User: A methionine juts from a helix at the site this nanobody faces on Cmr5, a type III-B CRISPR-associated protein from Pseudomonadota.

The target is MATLEQQRAQDAWNKCAHYTKEHVNLAKGLPALIMNSGLMQVLAFCHEKGGANEKVAEDLRTWLSQRFNSVLKDPGFESMMESLMKTQSADYQAITAEAFAWLRWMRQMAAARVN

The starting nanobody is QVQLQESGGGLVQAGGSLRLSCTASGRDFSIILMGWFRQAPGKEREFVATVFWDDGSTDYADSVKGRFTISRDNAKNTVYLQMNSLKPEDTAVYYCAAVVEDLSNGGEPGLYWGQGTQVTVSS

In silico complex, binder last:
């Protein structure tokens, strides 16, 4: 049975297969934005910007939906935002912490894959 | 449980330098990244700098690029912010923040904040 760290790493590896340097640079900056502004605000920012921002954010939302399927059933932007608005504080904090863990692996896997 | 302790703030003349430190302590944790944020009176908290613990890569706010340097000492679980060419606009409370994994609790990441240290830059 794969550990959670192995699952995070595998997901990041699979999803960064077609990332460009722009995607990698954007992913590197997301942890600081989330630390300062919170997960919901950052997901909204990325969706508004579109392009590489939205691709990286979509990949993150997809992982979060998989990891927390009981409370985040649909990774689509609108559905995810609605779900996060209703999420209890403890779940919101756990979801946010998971985003940091996934982004750490995405940073490492994208650096290895994208050159 | 992880605790962050900042130090190094104070009063300095414009053009001067300060070095902030922040040490993470606790049982059975590993650091993913640490960073510095600041909040001036009447303003929203803003990002200053971050460093990833594994490879040491950094990111900076445009307003401090070239003047501030973030670094880390892995052995001491300590992050530093070297602030050079300080301006009155840098006056703020500086907060250390860390994302860590609590190894005693299955490796779940957490976000922790320090209590802040005042930096005052006089003209």

How do they meet?

Model: The binder's Leu33, Phe37, Val99 and Leu111 surround that target residue, Met35, while CDR2 reaches target Arg107 and Gln108. Numbering is sequential along each chain, not by an antibody scheme. All structures and outcomes here are computed, not measured.

User: Binder Ser57 in CDR2 hydrogen-bonds to target Arg107. What does Ser57→His do?

Model: Predicted affinity rises, making this design the current lead. The ring rests against Arg107, probably offering more surface, although framework Arg45 loses backbone hydrogen bonds with target Asn36.

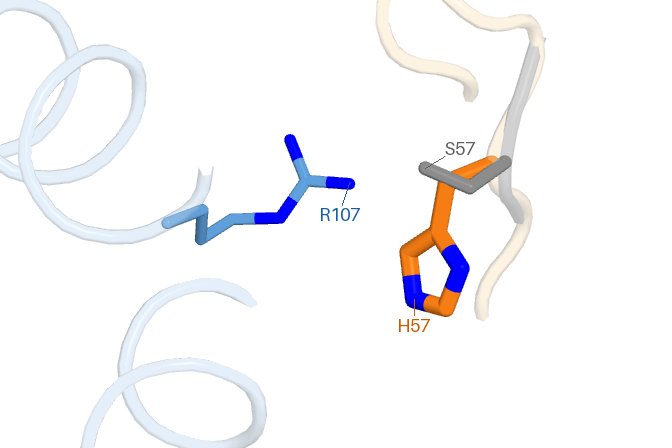
Ser57→His, with the old side chain gray, the new one orange and target Arg107 blue. These views use one predicted model apiece and draw its polar contacts as dashes; the discussion ignores those that don't recur across predictions.

User: In CDR3, the Gly107 backbone hydrogen-bonds to target Arg8. What about Gly107→Leu?

Model: It comes out behind in the prediction. Leucine touches target Leu4 but loses the hydrogen bond, apparently a poor trade.

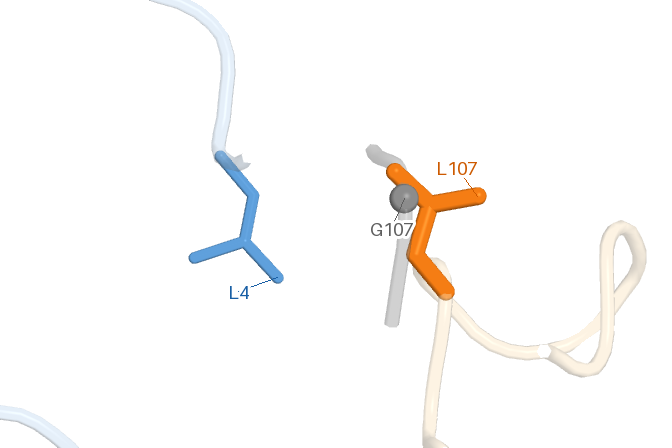
Gly107→Leu beside target Leu4.

User: And Asp54→Ser? This CDR2 aspartate contacts target Arg104 and hydrogen-bonds to Gln108.

Model: Predicted affinity falls sharply, and no reliable pose emerges. Losing negative charge near the target's arginines may matter in this design.

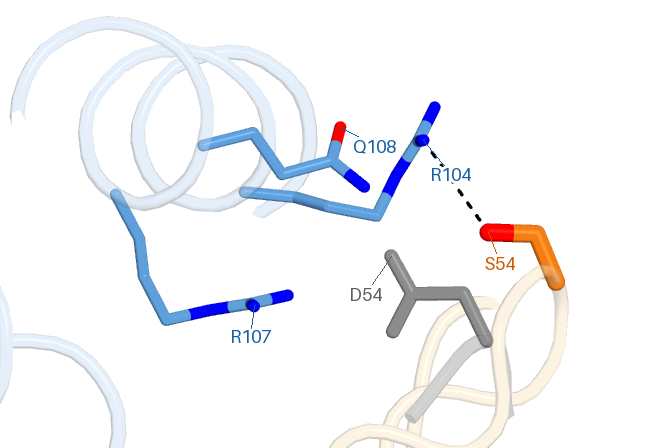
Asp54→Ser with target Arg104, Arg107 and Gln108.

User: Binder Glu108 touches target Leu4 and forms a salt bridge with Arg67. How does Glu108→Met fare?

Model: It is expected to be a weaker binder. Methionine meets target Ala94, which probably cannot repay the lost charge pair.

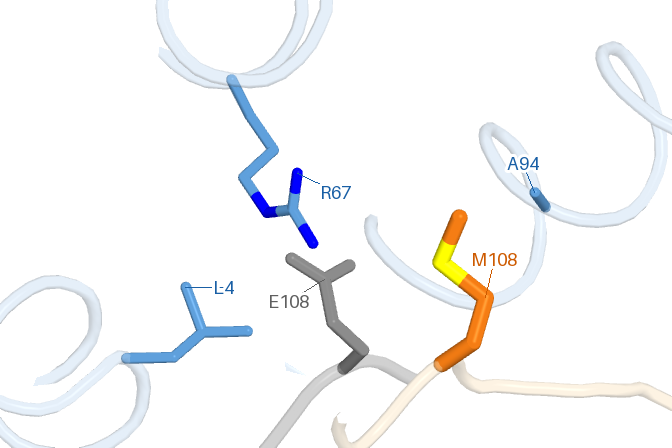
Glu108→Met with target Leu4, Arg67 and Ala94.

User: Take Leu33→Lys, Thr50→Val, Asp59→Arg and Gly107→Phe together. The old residues contact target Met35, Phe100, Ala32 and Arg8.

Model: The design lands far behind in the prediction, without a dependable pose. Lysine against hydrophobic Met35 and Phe100 is one suspect among the four.

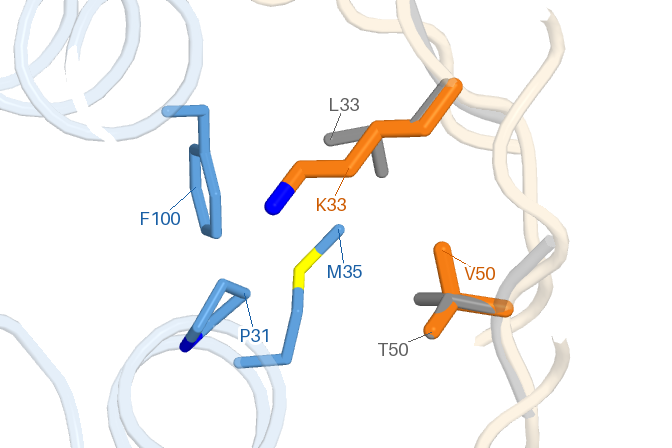
Leu33→Lys and Thr50→Val on the earlier pose, near target Pro31, Met35 and Phe100.

User: What about Thr50→Ser, Asp55→Ser, Gly106→Tyr and Gly107→Pro? In order, the originals touch target Met35, pair with Arg107, graze Leu4 and hydrogen-bond to Arg8.

Model: Predicted affinity falls steeply, and the placement is uncertain. Removing the Asp55 salt bridge or restricting the glycine pair could be responsible.

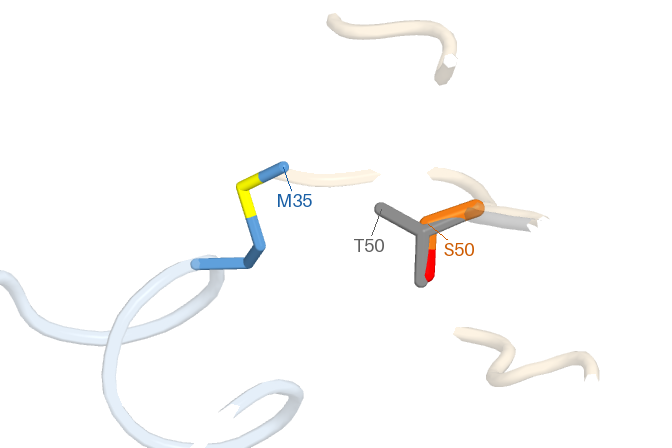
Thr50→Ser on the earlier pose, beside target Met35.

User: Pro109 in CDR3 lies against target Ala97 and Glu98. What follows from Pro109→Glu?

Model: This design comes out far ahead in the prediction and becomes the current lead. Glutamate touches target Ala94, binder Ile32 moves from target Arg104 to Phe100, and binder Arg45 regains a backbone hydrogen bond to target Asn36. The glutamate forms no salt bridge, so releasing proline's constraint may be what lets the interface settle.

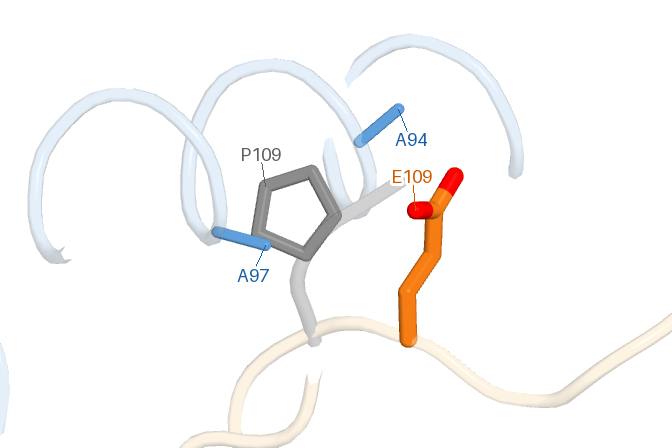
Pro109→Glu with target Ala94 and Ala97.

User: Consider Thr50→Asn, Phe52→Tyr, Asp55→Ala and His57→Phe. Thr50 grazes target Met35, while the others cover target Pro31, Arg104, Arg107 and Gln108.

Model: Predicted affinity is about unchanged, so the current lead stays. Tyr52 hydrogen-bonds to the target backbone at Phe100 and Arg104. Binder Asp59 takes over the salt bridge to Arg107, perhaps compensating for Asp55.

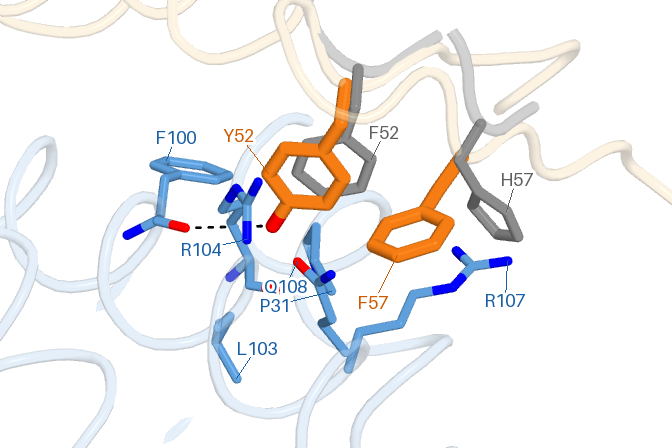
Phe52→Tyr and His57→Phe with target Pro31, Phe100, Arg104, Arg107 and Gln108.

User: Binder Gly106 has no lasting target contact. Does Gly106→Pro matter?

Model: The design is expected to be a stronger binder and is now the current lead. Proline only brushes target Ala94, and binder Glu109 gains contact with target Ala97. Proline may steady a useful loop shape.

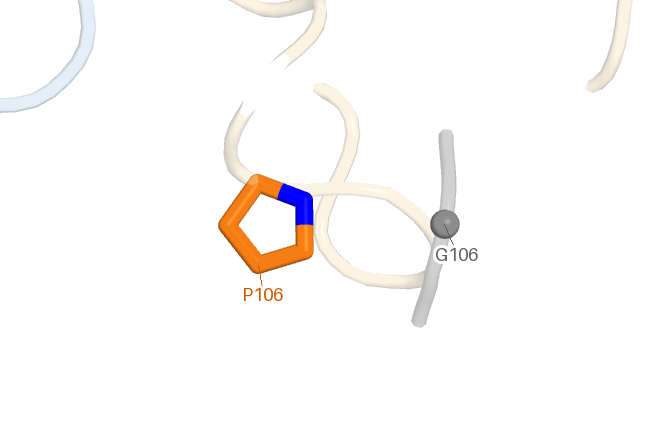
Gly106→Pro, with no target residue close enough to draw.

User: What of Asp55→Ser, Ala97→Asn, Glu101→Tyr and Gly110→Thr in the binder? The acids pair with target Arg107 and Arg8, and the other two scarcely reach the target.

Model: Predicted affinity falls a long way, with no trustworthy pose. Removing two salt bridges at once is a plausible cause.

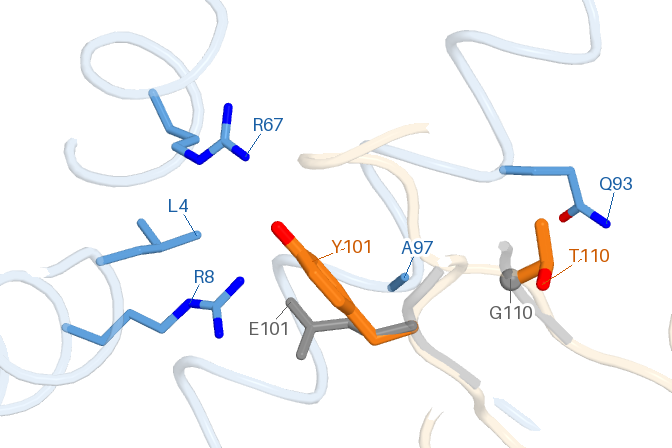
Glu101→Tyr and Gly110→Thr on the earlier pose, near target Arg8, Gln93 and Ala97.

User: And Leu33→Gln, Asp55→Gly, His57→Ser and Gly110→Met? Leu33 touches target Met35 and Phe100, the next two engage Arg107, and Gly110 skims Gln93 and Ala97.

Model: The design comes out far behind in the prediction and cannot be placed reliably. It gives up a hydrophobic side chain, a charge and a ring, any of which could matter.

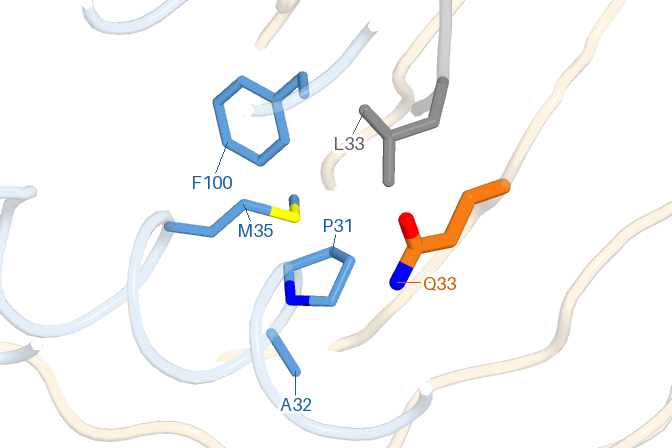
Leu33→Gln with target Pro31, Ala32, Met35 and Phe100.

User: Ile32 in CDR1 sits against target Phe100 and Ala101. What happens with Ile32→Trp?

Model: Predicted affinity falls sharply. Tryptophan reaches target Pro31, Phe100, Leu103 and Arg104, but the pose shifts and binder Leu33, Phe52 and Asp54 lose contacts. The ring seems too bulky.

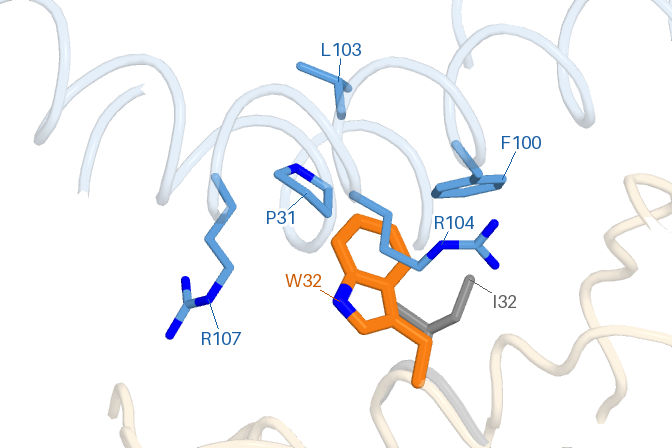
Ile32→Trp with target Pro31, Phe100, Leu103 and Arg104.

User: And Ile32→Asp, at that same hydrophobic patch?

Model: A much weaker binder is expected. The pose shifts again, with aspartate against target Arg104 instead. Charge probably suits the patch poorly.

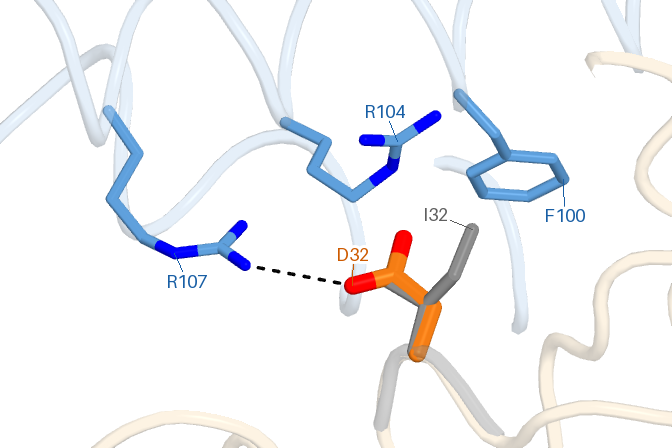
Ile32→Asp with target Phe100, Arg104 and Arg107.

User: How about Leu33→Val, Asp54→Ser, His57→Tyr and Asp102→Ser? Leu33 touches target Met35 and Phe100, Asp54 pairs with Arg104, His57 rests on Arg107, and Asp102 has no steady partner.

Model: Predicted affinity rises, and all four changes enter the current lead. Val33 and Tyr57 keep their predecessors' partners, Ser54 hydrogen-bonds to Arg104, and binder Val99 gains target Ala97. No single change can take the credit. Asp54→Ser fares badly alone in an earlier design, so its effect seems to depend on context.

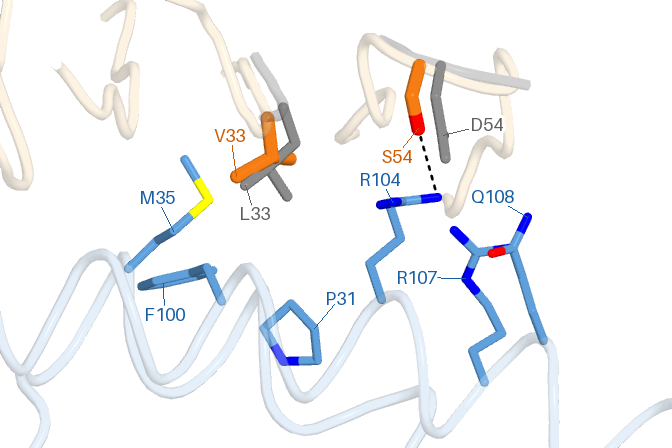
Leu33→Val and Asp54→Ser with target Met35, Phe100 and Arg104.

User: Consider Phe52→Glu, Glu101→Tyr, Gly107→Phe and Leu111→His. Phe52 contacts target Pro31 and Arg104, Glu101 pairs with Arg8, Gly107 is now free, and Leu111 meets Met35 and Gln93.

Model: The prediction puts it far behind. Glu52 gains a salt bridge to target Arg107, but the lost hydrophobic contacts and Arg8 pairing probably outweigh it.

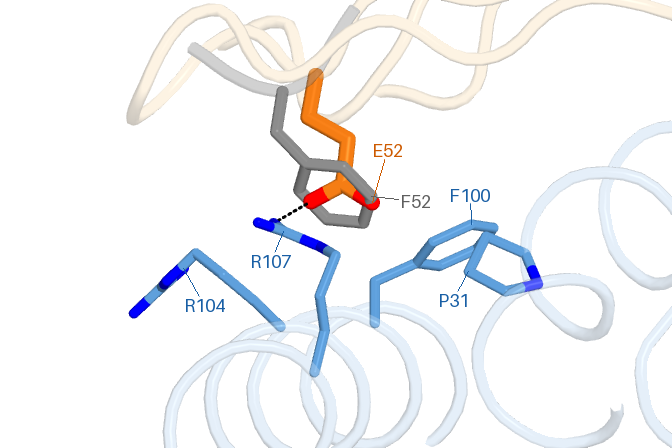
Phe52→Glu with target Pro31, Phe100, Arg104 and Arg107.

User: Binder Ile32 now touches target Ala97, Phe100 and Ala101. What does Ile32→Arg do?

Model: Predicted affinity falls steeply. Of those partners, arginine keeps only Ala101, and it approaches target Arg8, which likely repels it.

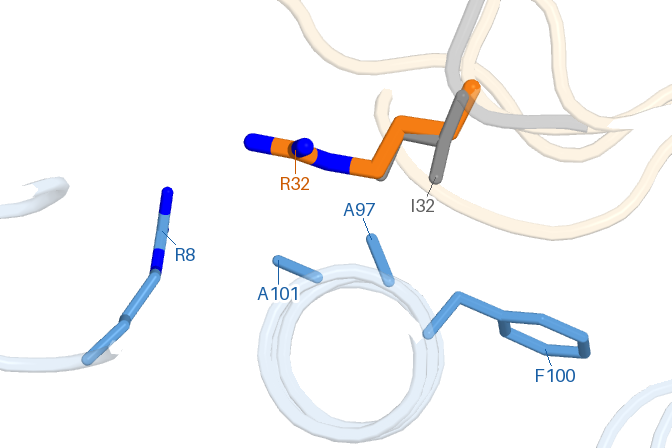
Ile32→Arg with target Arg8, Ala97, Phe100 and Ala101.

User: And Thr50→Leu, Phe52→Leu, Asp55→Glu and Leu111→Lys? The originals' target partners include Met35, Pro31, Arg104 and Arg107.

Model: This is expected to be a far weaker binder, with no convincing pose. Lysine beside Met35 may be costly, though the changes cannot be separated.

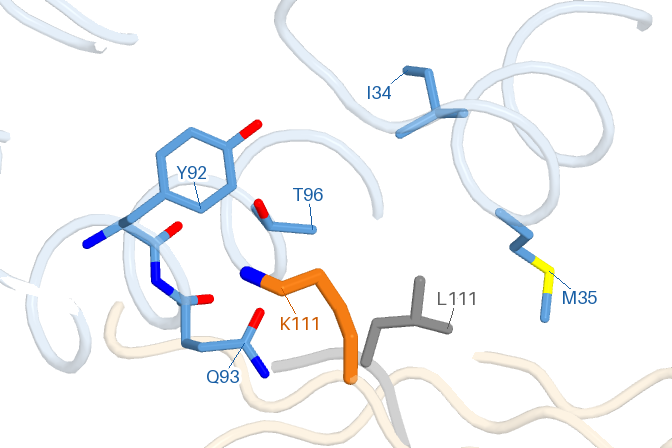
Leu111→Lys on the earlier pose, near target Ile34, Met35 and Gln93.

User: What about Thr50→Ser, Phe52→Tyr, Tyr57→Phe and Asp59→Ser? The rings cover target Pro31, Arg104 and Arg107, while the others brush Met35 and Lys28.

Model: It comes out behind in the prediction. The rings keep their partners and Tyr52 hydrogen-bonds to the target's Phe100 backbone, but binder Arg45 loses a backbone hydrogen bond to target Asn36. The contacts leave the cause unclear.

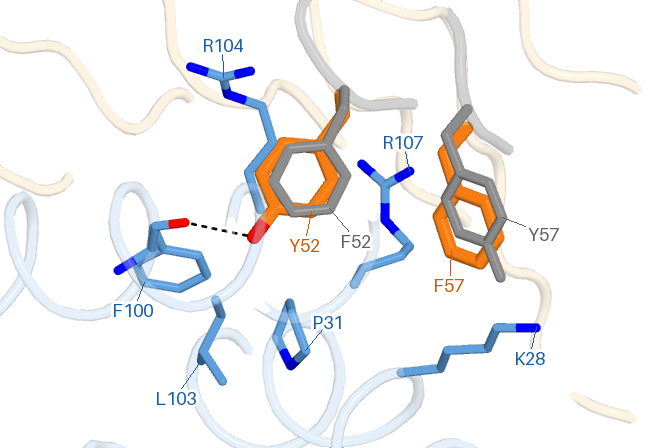
Phe52→Tyr and Tyr57→Phe with target Pro31, Phe100, Arg104 and Arg107.

User: Binder Tyr57 lies against target Arg107. How does Tyr57→Leu do?

Model: Predicted affinity falls. Leucine touches target Arg107 and Gln108, and binder Asp55 switches its salt bridge from Arg107 to Arg104. A flat ring may hold the arginine in place better.

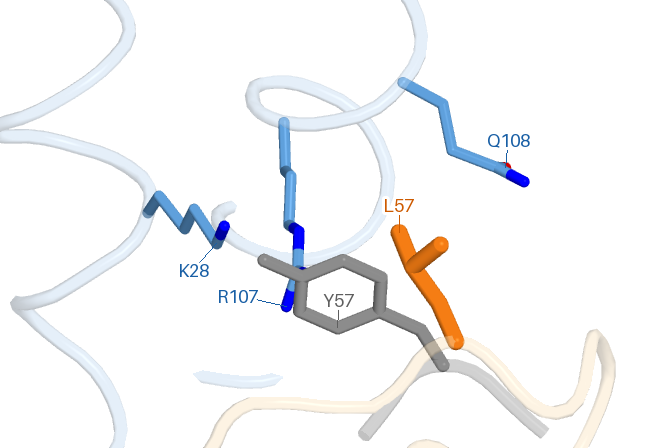
Tyr57→Leu with target Lys28, Arg107 and Gln108.

User: Which design is best overall, and what does this target want?

Model: The current lead, carrying Leu33→Val, Asp54→Ser, Ser57→Tyr, Asp102→Ser, Gly106→Pro and Pro109→Glu, comes out far ahead of the start in the prediction, with a confidently modelled interface.

Its sequence is QVQLQESGGGLVQAGGSLRLSCTASGRDFSIIVMGWFRQAPGKEREFVATVFWSDGYTDYADSVKGRFTISRDNAKNTVYLQMNSLKPEDTAVYYCAAVVESLSNPGEEGLYWGQGTQVTVSS

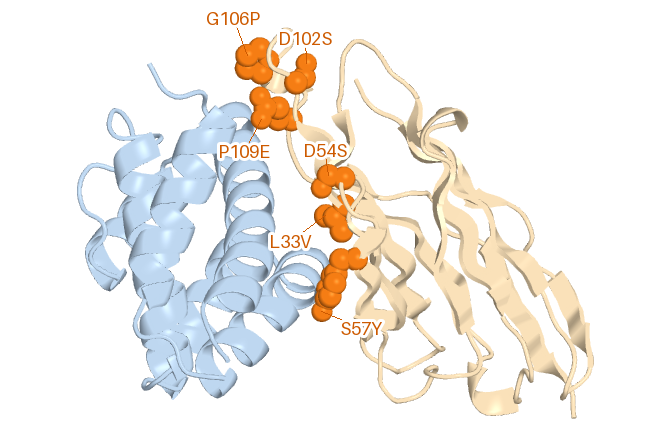
The whole complex, with the target pale blue, the binder pale orange and side chains that differ from the start as orange spheres.

The predictions favor aliphatic side chains at binder positions 32, 33, 99 and 111, covering target Met35, Ala97, Phe100 and Ala101. They favor rings at 52 and 57 against target Arg104 and Arg107, and acids at 55 and 101 paired with target Arg107 and Arg8. Framework Phe37, Arg45 and Phe47 hold the target helix bearing Ala32, Met35 and Asn36. In CDR3, proline is preferred to glycine at 106, but glutamate to proline at 109.

The clearest thing to avoid is charge or great bulk at binder position 32, followed by leucine at 57 or 107 and methionine at 108. Polar residues at 33 or 111 also look unfavorable, though that evidence comes only from combined changes.